# Substitutions at the interface of a minibinder and GG17324

The target was GG17324, from Schizophora.

Target sequence: MLRIVVTLCLILSTVSATNVKQCKNKPFPLDVKIKDCEEPPCVVYKGTIAVMEVHFLGNNNNIKSITASTTAKVMGMNLPYALPDEVSDVCRNLLYGAICPIDKDEDVTYQFNFYVEPSFPEITADVTVTLNDAQNEPITCFVVACKLRKGATAGQMDGFLLDWTNPR

Starting binder sequence: NRLLRLYEESERMAHSFPSYSQFIFWALAYAEELGLSERTKEALKKIAQSSKTPDEYVEKFREYIKNNPEALEEDAENQ

Here is the predicted structure of the unmutated complex.
């Protein structure tokens, strides 16, 4: 009898899913994993890359193009925020060897990597993330509260760069 | 003064964003970060909702300051 003792360690190292909220009357992903976040608000540090994985199902056959879009809610206003193409192009960012086109009920995972500019204000905002097909129809959608915080050196780097370049 | 600082930065940044929505996200989030009074923040929200371009927002913001000089005292910077 071979011992199977060592094979289960990889399962225990998985990141826990984030408790995100459903968009009204829109499809919901199978799960969402935001790095270091189980319970929103999720802390996101300025000057770093915000990392998220969205596990979802194709809602139609032959989906050749998928675009991620984000809307942030500030002071009760829903404000679309444009993503760089290298982030929003979902088909270029699928994990585990998945490629477009994807078909109905095919499950795939999209990795969202968004650089948070140091100039972003330090607020909490509800962020709606929608993955859209080529007809701008939602494939999946969720809402998550995010808290933008200053990193240990991000805001200081802009002011301190001139200071720390001096030999000490 | 925090209110004048936001106005001046809004005027300077008016054409630095690819869309009105991103300009407004920045402007309103900056108002929150600066800790402006609730009356002023509500006024800026209404100006944002009634405007379609950054230039229109900045013009209405200027008119708000002109017509509400008491807001300058509420939003004076602490030294």
């Amino acid at each position: 009898m071979l011992r199977i003792v060592v094979t289960l360690c990889l399962i225990l190292s998985t990141v826990s899913a984030t408790n995100v909220k459903q968009c009204k009357n829109k499809p919901f992903p199978l799960d969402v994993k935001i790095k270091d976040c189980e319970e929103p608000p999720c802390v996101v540090y300025k000057g770093t890359i915000a990392v998220m994985e969205v596990h979802f199902l194709g809602n139609n056959n032959n989906i050749k193009s998928i675009t991620a879009s984000t809307t942030a809610k500030v002071m009760g206003m829903n404000l679309p925020y444009a993503l760089p193409d290298e982030v929003s192009d979902v088909c270029r960012n699928l994990l585990y060897g998945a490629i477009c086109p994807i078909d109905k009920d095919e499950d795939v995972t999209y990795q969202f990597n968004f650089y948070v500019e140091p100039s972003f204000p330090e607020i909490t905002a509800d962020v709606t993330v929608t993955l859209n097909d080529a007809q701008n129809e939602p494939i999946t959608c969720f809402v998550v509260a995010c808290k933008l915080r200053k990193g240990a050196t991000a805001g200081q780097m802009d002011g301190f760069l001139l200071d720390w370049t001096n030999p000490r | 003064n925090r209110l004048l600082r936001l106005y001046e930065e809004s005027e300077r940044m008016a054409h630095s964003f690819p869309s009105y929505s991103q300009f407004i996200f920045w402007a309103l989030a900056y108002a929150e970060e600066l800790g402006l009074s609730e009356r002023t923040k509500e006024a800026l929200k209404k100006i944002a909702q009634s405007s379609k371009t950054p230039d229109e927002y900045v013009e209405k913001f200027r008119e708000y300051i002109k017509n509400n000089p008491e807001a300058l005292e509420e939003d004076a910077e602490n030294q």

All structures were predicted, and every binding outcome was inferred from them rather than measured.

## The middle of the binder's second helix

The first candidate carried F25W and A29L, and its computed binding went down relative to the starting design. Both positions lay in helix 2. The binder's F25 had nestled among target residues A72, V74, Y81, F120 and I123, while its A29 had rested against target P121 and I123. Both substitutions kept a nonpolar character but added bulk, so crowding was a plausible cause. The candidate could not be placed reliably on the target, however, and neither substitution could be singled out.

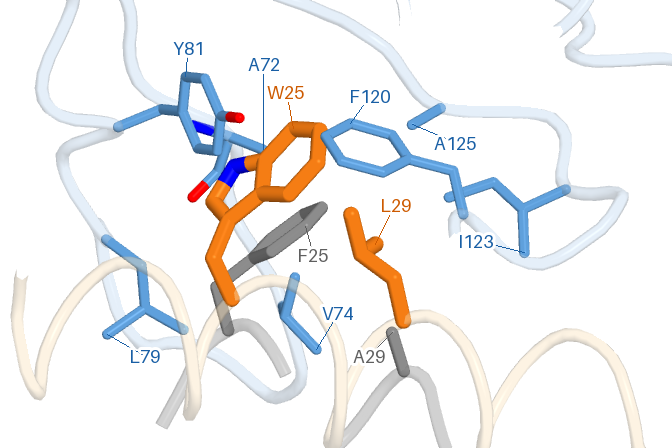
F25W and A29L are shown near target V74, Y81, F120 and I123, with old side chains in gray, new ones in orange and target residues in blue. Throughout, dashed lines are the polar contacts of just the one model drawn; the text counts only contacts that most of the models share.

With A29S and K41Y, again made in the starting design, computed binding fell. Serine brought a hydroxyl to the position facing target P121 and I123. In helix 3, tyrosine replaced a flexible lysine that had lain against target M75. Either a buried polar group or a stiff ring might have fitted poorly, but the predicted complex was too uncertain to tell.

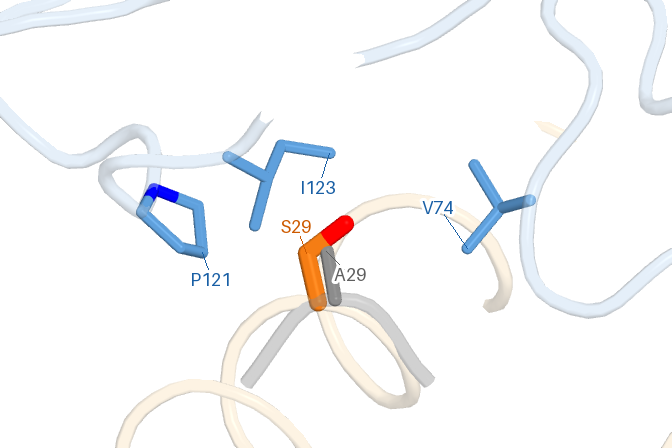
A29S is shown beside target V74, P121 and I123.

Combining L28K with E33R sent computed binding sharply down. The binder's L28 had made a hydrophobic contact with target M75, and its E33 had touched target P121 near the negatively charged E122. Arginine might have been expected to relieve that repulsion, whereas lysine put a charge where leucine had met methionine. No dependable binding arrangement emerged, so the cost of burying charge remained only a possible explanation.

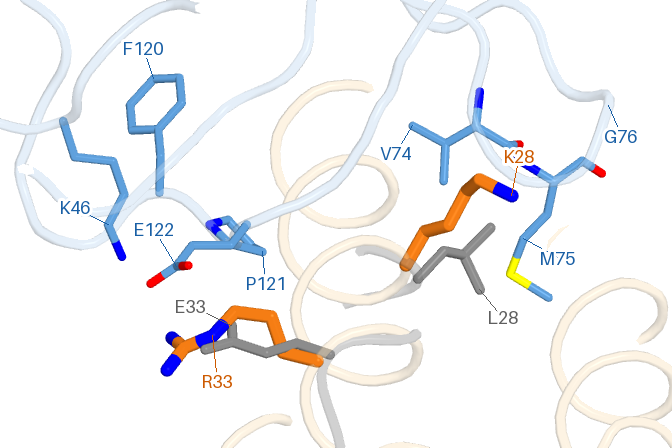
E33R and L28K are shown near target M75, P121 and E122, with the variant laid onto the earlier design's pose.

## The contacts around target P80 and M75

The next candidate combined S21D, Q22S and K45R, and computed binding dropped. The binder's S21 and K45 had formed hydrogen bonds to the target backbone at P80 and M75, respectively, and its Q22 had leaned on target Y81 and A82. A charged aspartate side chain cannot donate a hydrogen bond as serine can, and serine lacks the reach of glutamine. These differences may have mattered, although the new contacts could not be established.

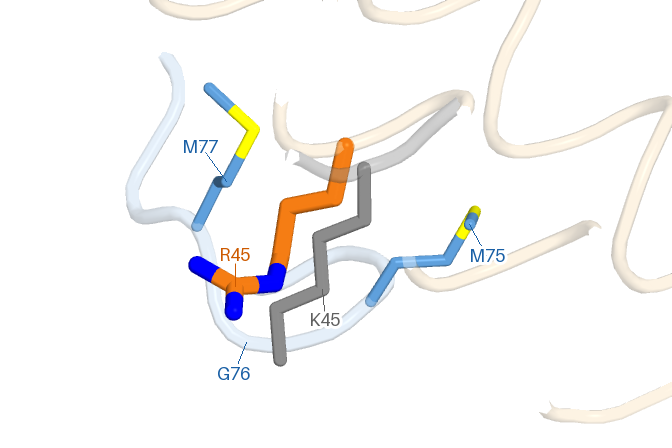
K45R is shown with target M75, G76 and M77.

S21N together with Q22H left computed binding about the same. Asparagine preserved the hydrogen bond to the backbone of target P80. Histidine stayed against target Y81 and A82 and added a hydrogen bond to the latter's backbone. Elsewhere, the binder's F25 reached target A125, and its L28 reached target V74. This stretch apparently tolerated other polar side chains, but the extra contacts brought no clear benefit, and the substitutions were not kept.

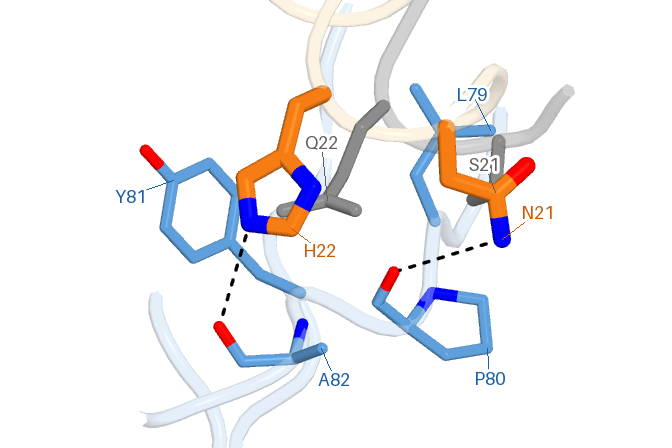
Q22H and S21N are shown along target L79, P80, Y81 and A82.

When E32R was paired with K41L, computed binding went down. The original binder residues had both touched target M75, one from helix 2 and the other from helix 3. The substitutions reversed one charge and removed the other while reshaping the surface offered to that methionine. Without a trustworthy model of the complex, their effects could not be separated.

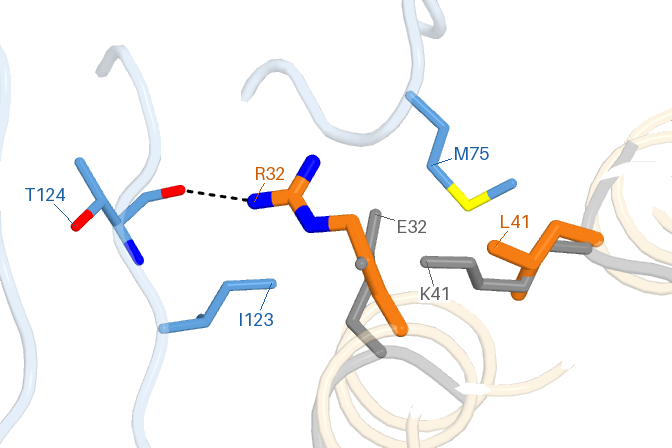
E32R and K41L are shown near target M75, I123 and T124.

S21F and A48M also lowered computed binding. Phenylalanine lacked the hydroxyl with which the binder's S21 could bond to target P80, and methionine demanded more room where the small A48 of helix 3 had met target M77. A lost hydrogen bond or crowding could have been responsible, though the candidate's position on the target was unresolved. The starting sequence remained the best design so far.

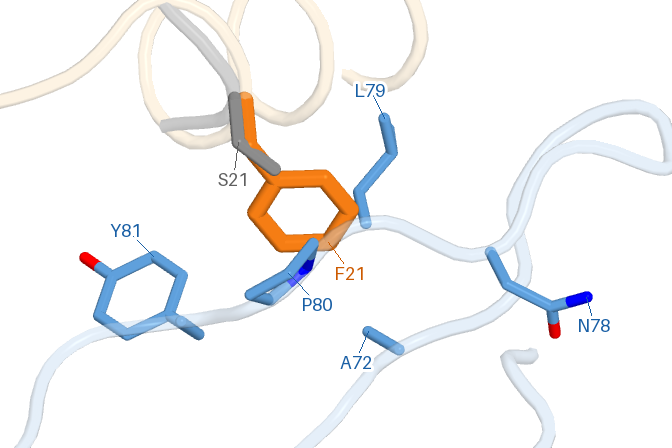
S21F is shown near target L79, P80 and Y81, with the variant laid onto the earlier design's pose.

## The helix face between target L79 and E122

A candidate bearing A29S, E32D and E33H raised computed binding. The binder's S29 retained contact with target I123 but not P121, and its shorter D32 only grazed target M75. Histidine at position 33 still met target P121, without placing a negative charge beside target E122.

Unchanged binder residues adjusted as well: F25, W26 and L28 gained contacts with target A125, F120 and V74, respectively, while Q22 lost its packing against target A82. Reduced repulsion or broader nonpolar contact may have helped, but no single substitution could take the credit. All three were carried forward.

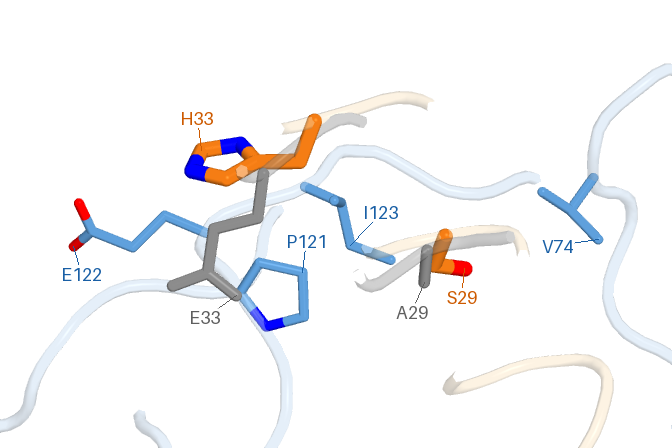
E33H and A29S are shown with target V74, P121, E122 and I123.

I24L and S29G were added to that design, and computed binding went up again. Leucine lay against target L79 as isoleucine had, while glycine, having no side chain, merely skimmed target V74, P121 and I123. The binder shifted on the target. Its F25 gave up target L79, I123 and A125 for P121, and its Y30 formed hydrogen bonds to the backbone of target S119 and F120.

Glycine usually destabilizes a helix, but here the space it left may have allowed a better seating, perhaps aided by the different branching of leucine. This candidate became the best design so far.

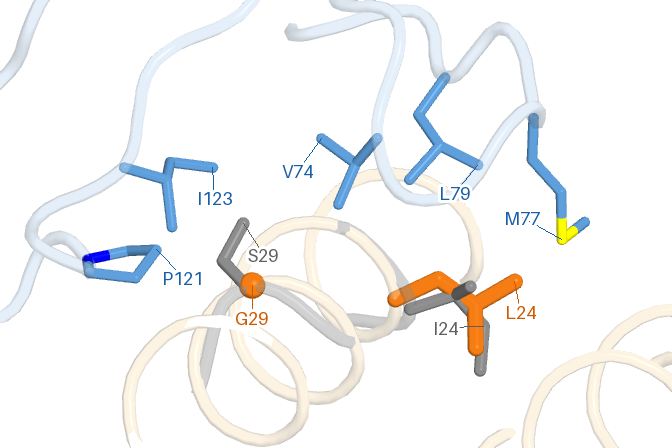
S29G and I24L are shown near target V74, L79, P121 and I123, with the old binder laid onto the new pose.

With S19T, S21G and L24I, computed binding fell steeply. Binder position 19, in a loop, had no lasting target contact before or after, and isoleucine at position 24 still met target L79. The clearest change was at position 21, where glycine lost both the packing and the hydrogen bond to target P80 and only brushed L79. The binder's F25 also lost target P121, although its F17 and W26 gained target F120. Losing a polar anchor while adding another glycine to helix 2 was a reasonable, unproven explanation.

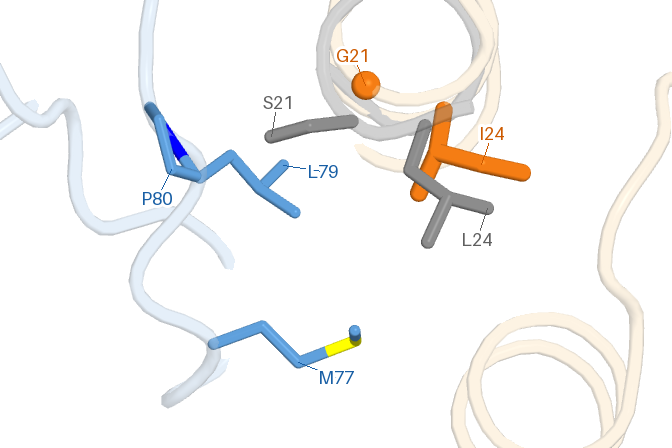
S21G and L24I are shown beside target M77, L79 and P80.

The combination of L24I, Y30R and H33E took computed binding below that of the best design so far. The binder's Y30 had covered target F120 and P121 while bonding to the backbone of S119 and F120; arginine kept only a glancing contact with P121. Glutamate at position 33 preserved histidine's hydrogen bond to the backbone of target E122 but brought like charges together. The binder shifted, its I24 still meeting target L79 and its D32 leaving target M75. The missing tyrosine contacts seemed the likeliest cause, though they were not tested alone.

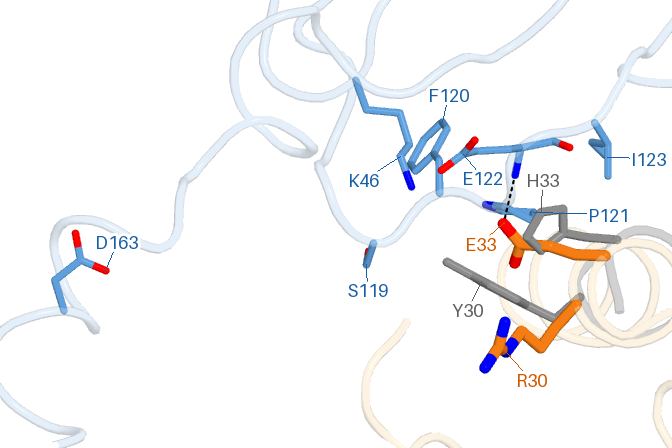
Y30R and H33E are shown with target S119, F120, P121 and E122.

R12K, L28M and Y30T together reduced computed binding. Lysine in helix 1 made only faint contact with target P167 and R168, and methionine at position 28 kept target M75 while extending to M77. Threonine at position 30 touched target W164 but lost the tyrosine's interactions with target S119, F120 and P121. A hydroxyl on a short side chain apparently could not stand in for one at the tip of a ring.

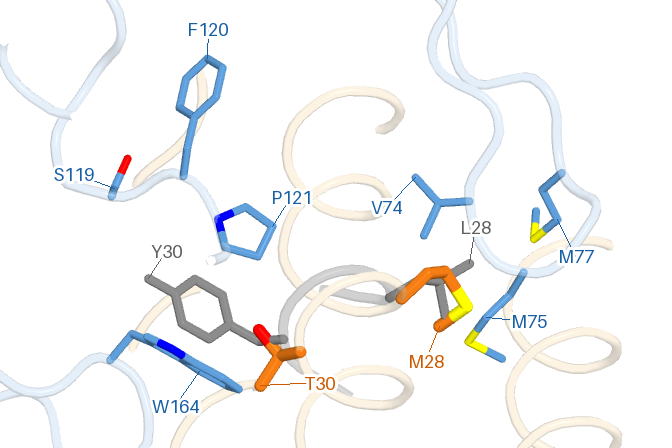
Y30T and L28M are shown near target M75, M77, F120 and W164.

## The nonpolar surface around target M75, F120 and I123

D32I and H33E were introduced into the design carrying L24 and G29, and computed binding rose. Aspartate had touched only target M75, whereas isoleucine spanned M75 and I123, a good chemical match for two hydrophobic side chains. Glutamate kept the packing and backbone hydrogen bond at target E122, despite their like charges. The binder's S21 also gained packing against target L79, and its K45 against target M75. The added nonpolar contact plausibly outweighed any repulsion, and both substitutions were kept.

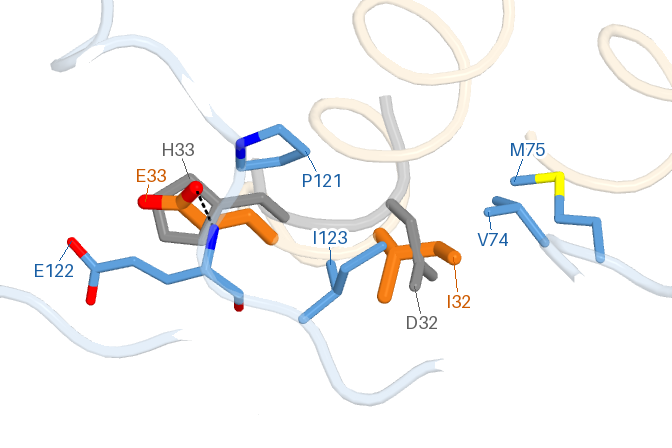
H33E and D32I are shown with target M75, P121, E122 and I123.

After N1E and I32V, computed binding was essentially unchanged. The binder's first residue made no steady contact with the target in either form. Valine, one carbon smaller than isoleucine, still reached both target M75 and I123, suggesting that either branched nonpolar side chain could serve. The best design so far retained N1 and I32.

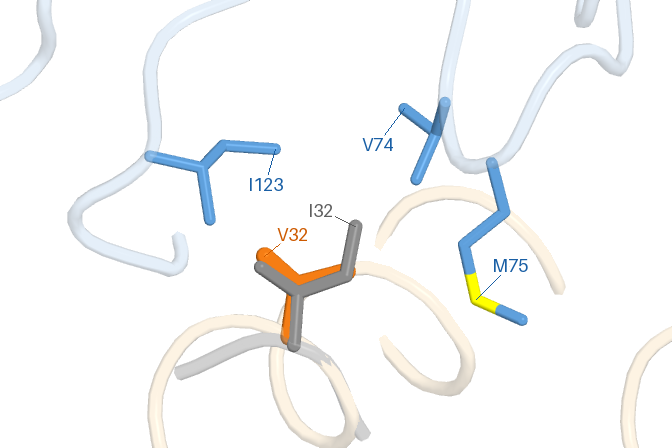
I32V is shown beside target V74, M75 and I123.

P18K, L24I and Y30R made up another candidate, whose computed binding declined. Binder position 18, in a loop, had no persistent target contact as proline or lysine, and isoleucine maintained the contact with target L79. Arginine again lost the hydrogen bonds to target S119 and F120 and scarcely reached P121, which the binder's E33 now touched. This strengthened the case for tyrosine, although L24I had accompanied Y30R both times and could have contributed.

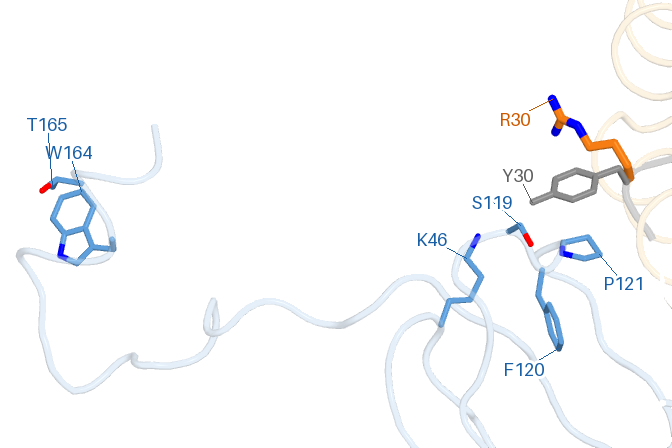
Y30R is shown near target S119, F120, P121 and W164.

The pairing of R2I with F25Y drove computed binding far down. Position 2 in helix 1 made no sustained target contact with either side chain. Tyrosine at position 25 kept target A72, V74 and Y81 but lost F120 and P121. The binder shifted, and its Y30 no longer packed against target S119. The added hydroxyl was probably hard to accommodate in a largely nonpolar site, although an indirect effect of R2I could not be excluded.

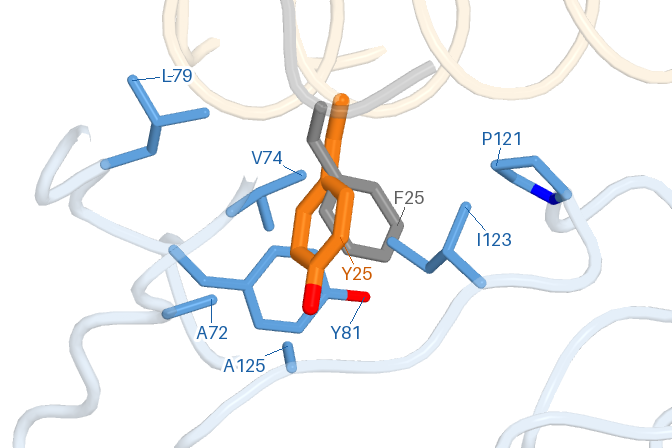
F25Y is shown among target A72, V74, Y81 and P121.

## The interface as a whole

The best design overall was the candidate that introduced D32I and H33E, and its computed binding was far above that of the start. Because position 33 had returned to glutamate, its net substitutions were I24L, A29G and E32I.

Final binder sequence: NRLLRLYEESERMAHSFPSYSQFLFWALGYAIELGLSERTKEALKKIAQSSKTPDEYVEKFREYIKNNPEALEEDAENQ

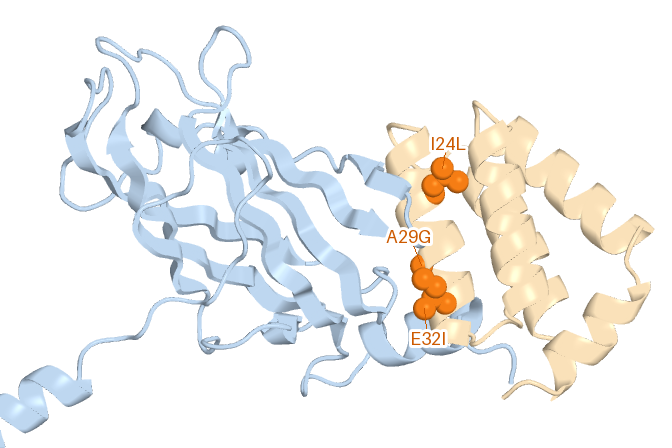
The final complex is shown with the target in pale blue, the binder in pale orange and the side chains that differ from the start as orange spheres.

In this confidently predicted complex, helix 2 carried most of the interface. Helix 3 met target M75 and M77 through K41, K45, A48 and Q49, while R5 and E9 of helix 1 rested against target W164.

Since substitutions always came in groups, the preferences at single positions were inferences. The predictions favored two aromatic anchors on the binder: phenylalanine at 25 among target A72, V74, Y81, F120 and P121, and tyrosine at 30 bonding to the backbone of target S119 and F120. Around these, they favored leucines at 24 and 28, a very small residue at 29, and isoleucine or valine at 32 to span target M75 and I123. Serine or asparagine at 21 supplied the hydrogen bond to target P80, and position 33 accepted glutamate or histidine.

The predictions disfavored candidates that enlarged the binder's F25, replaced its Y30, put bulk at 29, or placed glycine, aspartate or phenylalanine at 21. Computed binding also went down in those that brought lysine to 28 or arginine to 32 or 33, or that altered the helix 3 residues facing target M75 and M77.